# Side-chain replacements at the interface of a minibinder with TabA

A loop glutamate stands out in the binding site on the toxin-antitoxin biofilm protein TabA. The starting design, a 66-residue minibinder, surrounds it with an aromatic ring and with hydrogen bonds from the loop that joins its two interface helices. All structures and binding effects described here are computed, and none is measured experimentally.

Target sequence: MIIDVLANMDFYKNLNESLYKGLRFLRETDLAALPVGRYEIDGDAVFALVQEYETHLPEECRWEAHYTYTDIQYIVEGSEKMGWKALNDVVKTEDRPEEDIYFFDAEGDHFVLHAGQFAVFAPQDAHRPGLAVDEPAPVKKVVVKVAM

Starting binder sequence: RDIDYTNWSTADLEVEREELQKLSMELHFVMDNSVTASAEDVAAAYRRYKKTHRAYKSVRAVLAAR

Predicted starting complex, target first:
């Protein structure tokens, strides 16, 4: 798992080529003006989901992990609290392998992302996105899916 | 077009709130996580999400005023 500001993205330049393509898209695009939708960066190997929604109460937020894709989760506007845990043996409560996602109950550490900040969640990273910092509030977020 | 919830019973509003919240979460899942949805599918899910969320906020506002 990585937490950083987009301004520091060059620190990760040599970590993975597709990941860095995702970070470049975030830097080089006027994300505040970009409509909600799906955008290809490198076919299905790297693509972005631009989203706007209201953050949720804790009981509405689930722990999840991915089988194949690594997520770059970047906050454009607003703030979002997220949970993290290094994935170990979990009991799946729901499994959607066709959508590269499964859900489970877990406990972990929580942190807040503010505008200009990103987190990287690889398949070994259990994460719980979407939480309100205090009360539900608007957020604009980009999730870049990276096949690594 | 928006639904006017002003004269709905409290019991009906509570049911509607739960249904709108569930639908909103399903639509958000498509927008946030789907690796199979086309760009058109994501855009359609977002349009429906906005309508659903607007209705959800309206129901909550009527309930809060009571």

The glutamate is target E99, contacted by binder F29, S34, V35 and T36. Binder helix 1 also meets target Q51, Y53 and E60, while helix 2 lies against target V36, G37 and the strand from E52 to E54. Every replacement is in the binder. Each mutant is built on and compared with the current lead, initially the starting design.

## The connecting loop and its flanking helices

Under D to S at position 32, predicted affinity for the target goes up. Binder D32, in helix 1, hydrogen bonds to target Q51 and rests against it, whereas serine only grazes target L49, Q51 and V143. Removing a carboxylate from these partly nonpolar surroundings may be worth more than the lost bond. This mutant becomes the current lead.

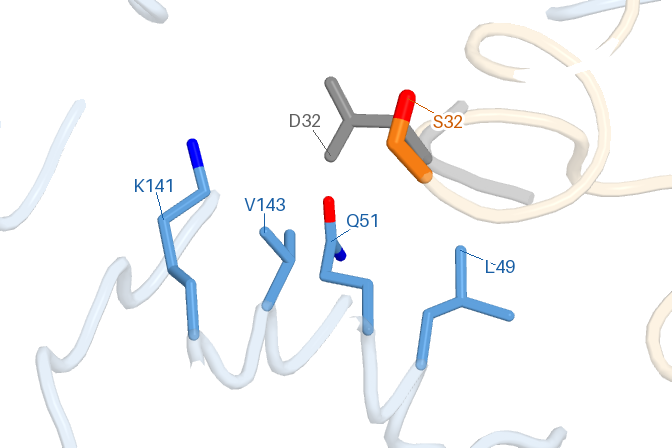
D to S at position 32 beside target L49, Q51 and V143, with the old side chain gray, the new one orange and target residues blue. Here and below, any dashes link polar atoms that lie close in one sampled model; only those that persist from model to model count as bonds in the text.

Following V to I at position 35, the modelled complex is about equally stable. Isoleucine keeps this loop position's backbone hydrogen bond to target E99 and its packing against F47, Y69 and E99, though not D100. The extra carbon brings no evident benefit, and the lead keeps valine.

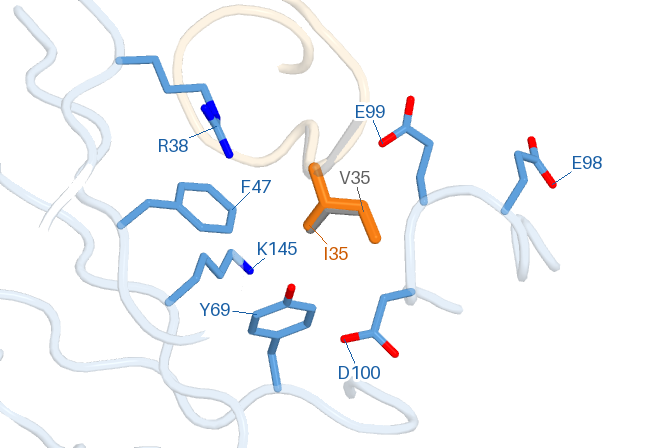
V to I at position 35, with target F47, Y69, E99 and D100.

With Y to D at position 46, computed affinity roughly matches that of the current lead. Aspartate, in helix 2, still touches target V36 but loses the tyrosine's packing and hydrogen bond with target E52. Binder K50 gains a salt bridge to E52 and binder N33 settles against target I101, which may compensate. The replacement is not retained.

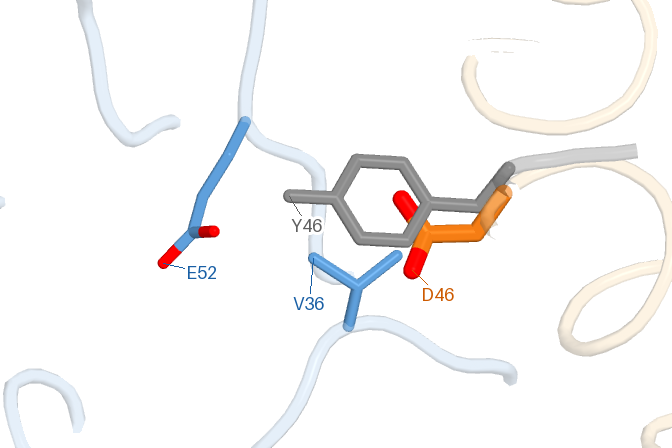
Y to D at position 46, with target V36 and E52.

The prediction for S to Y at position 34 is affinity-reducing. Binder S34 hydrogen bonds to target E99, while tyrosine merely lies against it, and binder F29 loses contact with that glutamate. New hydrogen bonds from binder S32 to target Q51 apparently do not offset these losses, and serine stays.

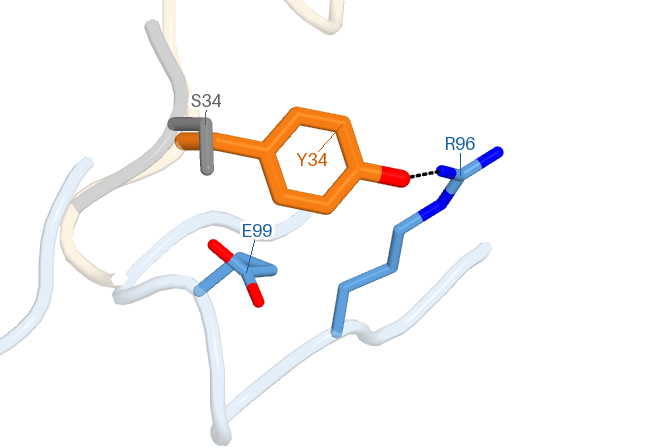
S to Y at position 34, with target R96 and E99.

Introduced together, F to Y at position 29 and N to E at position 33 leave predicted affinity essentially conserved. Binder Y29 adds a hydrogen bond to target E99 and stays against I101 but leaves R96. Where binder N33 makes only glancing contacts, E33 forms a salt bridge with target K145 yet sits near the like charges of target E64 and D71. Binder T36 also loses its backbone bond to E99. Gains and costs may cancel, and neither replacement is kept.

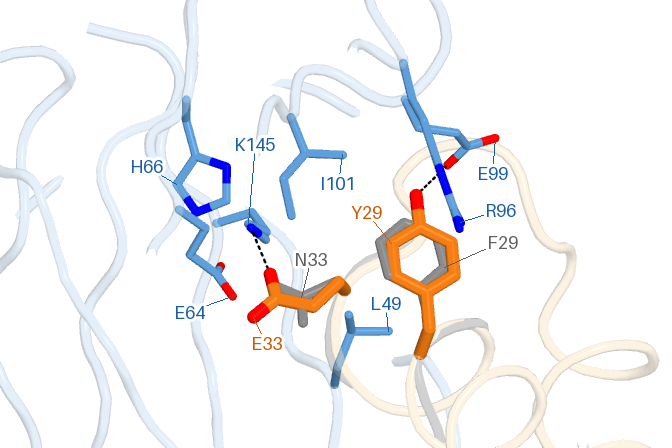
F to Y at position 29 and N to E at position 33, with target E64, R96, E99, I101 and K145.

Combining V to I at position 35 with A to V at position 43 makes predicted binding stronger. Binder I35 again lies against target F47, Y69 and E99. In helix 2, V43 brushes target V36, where alanine has no persistent contact. Since isoleucine alone is neutral, the gain plausibly comes from V43 or from the pairing, although so light a contact explains little. Both replacements enter the current lead.

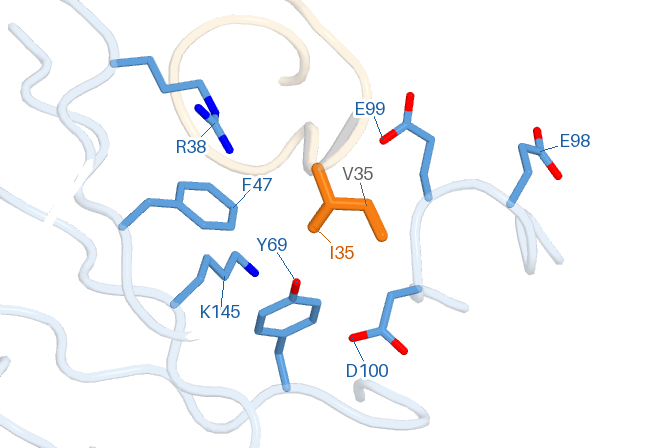
V to I at position 35 in the double mutant, with target F47, Y69, E99 and D100.

## Helix 1 along target Y53 and E60

Under M to W at position 31, predicted affinity goes down sharply. Binder M31 rests on target Y53, and tryptophan reaches Q51 as well. Although new backbone hydrogen bonds appear elsewhere, binder N33, Y46 and Y49 lose their bonds to target K145, E52 and the E54 backbone, respectively. The bulky indole may shift the binder out of register, and methionine is retained.

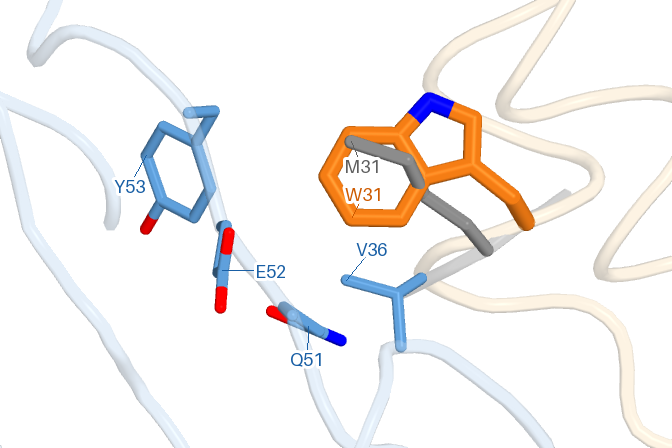
M to W at position 31, with target Q51, E52 and Y53.

Following Q to L at position 21, the modelled complex is more stable. Leucine gives up the glutamine's hydrogen bond to target E60 but still lies against that residue. Binder M25 gains contact with target R62, and binder Y49 and H53 turn from target E54 to H56. An exposed hydrogen bond competes with water, so a helix-favoring nonpolar side chain and the accompanying rearrangement may be worth more. This mutant becomes the current lead.

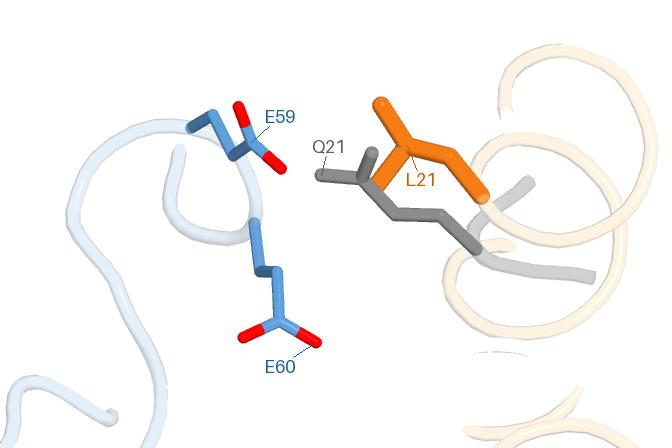
Q to L at position 21, with target E59 and E60.

## The loop around target E99

With S to F at position 34, computed affinity falls far below that of the current lead. Phenylalanine, like tyrosine, exchanges the serine's hydrogen bond to target E99 for packing. Hydrogen bonds from binder N33 to target E64 and K145, and from binder Y56 to target E59, also disappear. Both aromatic mutants suggest that this position suits a small hydrogen-bond donor, and S34 stays.

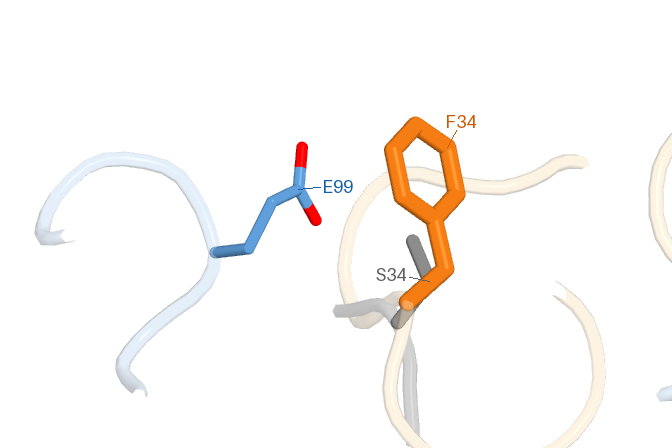
S to F at position 34, with target E99.

The prediction for I to K at position 35 is approximately affinity-neutral. Lysine loses the isoleucine's contacts with target F47 and D100 but preserves those with Y69 and E99, including the backbone hydrogen bond. Its aliphatic stem may stand in for isoleucine, with the charge tolerated beside an acidic target loop. The lead keeps I35.

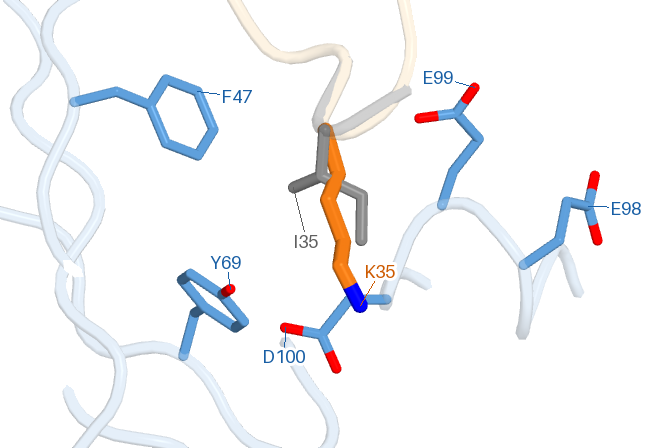
I to K at position 35, with target F47, Y69, E99 and D100.

Introduced together, I to A at position 35 and T to V at position 36 compromise predicted affinity. Alanine retains only target Y69 among the isoleucine's partners. Valine resembles threonine in shape and still touches target E99, but has no hydroxyl. Binder positions 34, 35 and 36 all lose their hydrogen bonds to E99, a likely cause that cannot be assigned to either replacement alone. The pair is discarded.

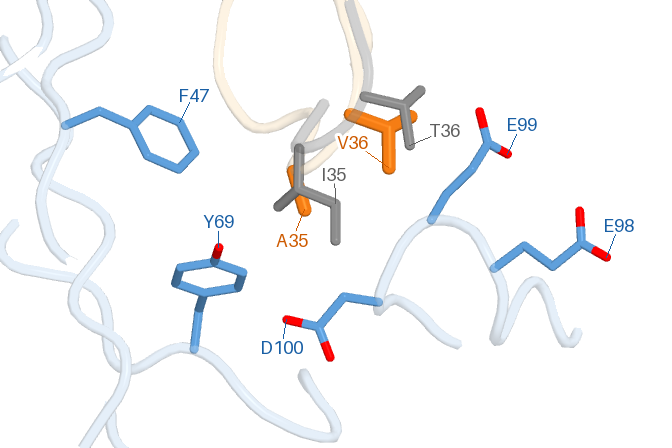
I to A at position 35 and T to V at position 36, with target F47, Y69 and E99.

Changing A to D at position 37 makes predicted binding weaker. Alanine only skims target R38, whereas aspartate brings a negative charge toward target E99. Binder T36 loses its backbone bond to E99, and binder I35 its contact with target D100, consistent with repulsion unsettling the loop. Alanine is kept.

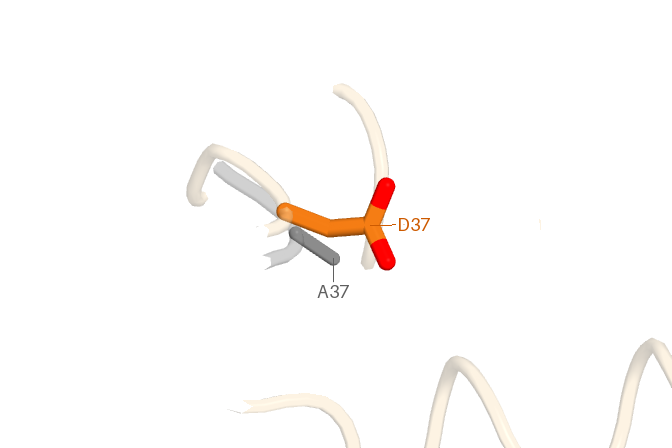
A to D at position 37, with no target residue close enough to be drawn.

## The target-facing sides of both helices

Under Y to L at position 46, predicted affinity goes down. Leucine maintains contact with target V36 but loses the packing and hydrogen bond to target E52. The neutral aspartate mutant loses these too, so the difference may be that no salt bridge from binder K50 appears here. Tyrosine remains in the lead.

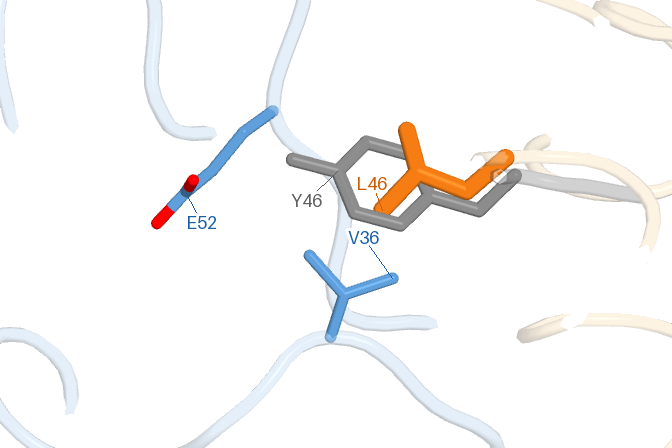
Y to L at position 46, with target V36 and E52.

Following L to A at position 21 and V to D at position 42, the modelled complex is much less stable. Alanine no longer holds target E60, and aspartate trades the valine's packing on target G37 for a faint contact with R38. Binder I35 also loses its backbone bond to target E99. Reduced packing on both helices is a plausible cause, but the separate contributions are unresolved. Neither replacement is carried forward.

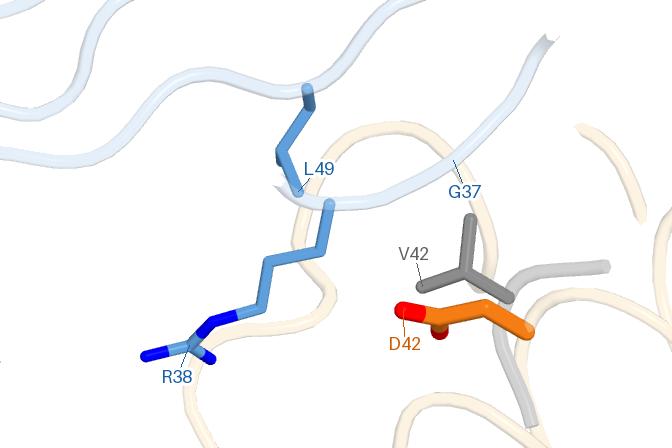
V to D at position 42, with target G37, R38 and L49.

With Y to W at position 56, computed affinity is about level with that of the current lead. Tryptophan stays against target E60 and substitutes packing for the tyrosine's hydrogen bond to target E59, while binder H53 loses contact with target H56. The broader ring may make up for these losses, but the lead is unchanged.

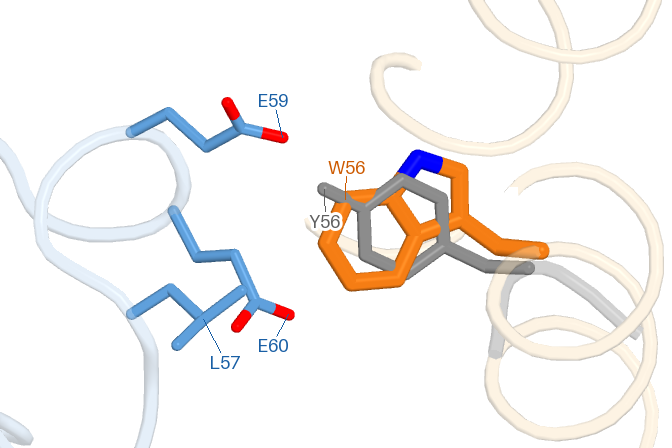
Y to W at position 56, with target L57, E59 and E60.

The prediction for M to R at position 25 is affinity-reducing. Methionine, in helix 1, lies across target E60 and R62. Arginine gains a hydrogen bond to the target E59 backbone but leaves E60 and places its positive charge near R62. Repulsion and lost packing probably outweigh the new bond, and M25 stays.

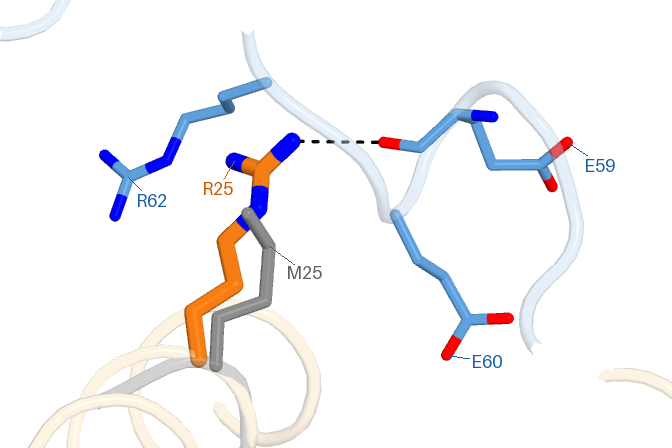
M to R at position 25, with target E59, E60 and R62.

Introduced into helix 1, H to F at position 28 gives a predicted affinity that is broadly conserved. Either ring rests against target Y53 and H56, suggesting that shape matters more here than polarity. Nearby packing shifts, with binder V42 gaining target R38 and binder M31 leaving target Y53. Histidine is retained.

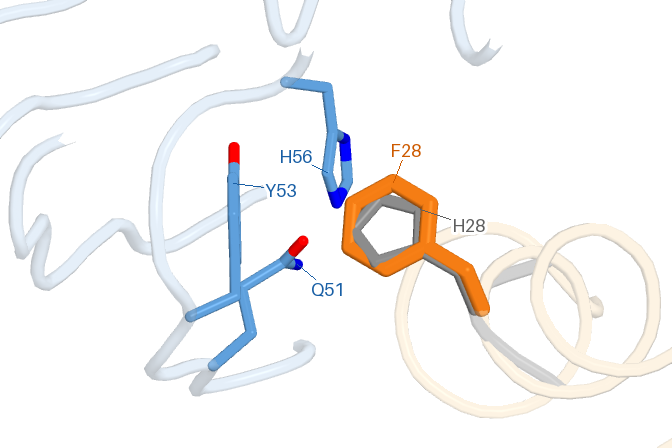
H to F at position 28, with target Q51, Y53 and H56.

## The assembled interface

The best design overall carries D to S at position 32, V to I at position 35, A to V at position 43 and Q to L at position 21. Its interface is modelled with confidence, and its predicted binding is far better than that of the starting design.

Final binder sequence: RDIDYTNWSTADLEVEREELLKLSMELHFVMSNSITASAEDVVAAYRRYKKTHRAYKSVRAVLAAR

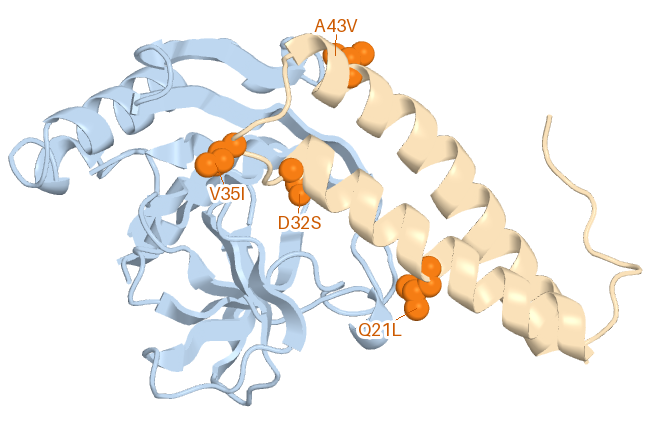
The final complex, with the target pale blue, the binder pale orange and side chains that differ from the start as orange spheres.

The predictions favor a binder loop that holds target E99 through small hydroxyl side chains at positions 34 and 36 and backbone hydrogen bonds at 35 and 36. Position 35 accepts valine, isoleucine or lysine, each long enough to reach target Y69 and E99. Serine is preferred to aspartate at position 32, and valine at 43 is favored alongside I35.

On the helices, the predictions favor nonpolar side chains at binder positions 21 and 25, against the target patch formed by E60 and R62. They also appear to favor keeping a partner for target E52, such as binder Y46, and tolerate alternative aromatic rings at positions 28 and 56. They disfavor large rings at 31 and 34, leucine at 46, negative charge at 37 near target E99 and positive charge at 25 near target R62. Paired replacements that strip the loop's hydrogen bonds, or the packing at binder positions 21 and 42, are likewise expected to weaken binding.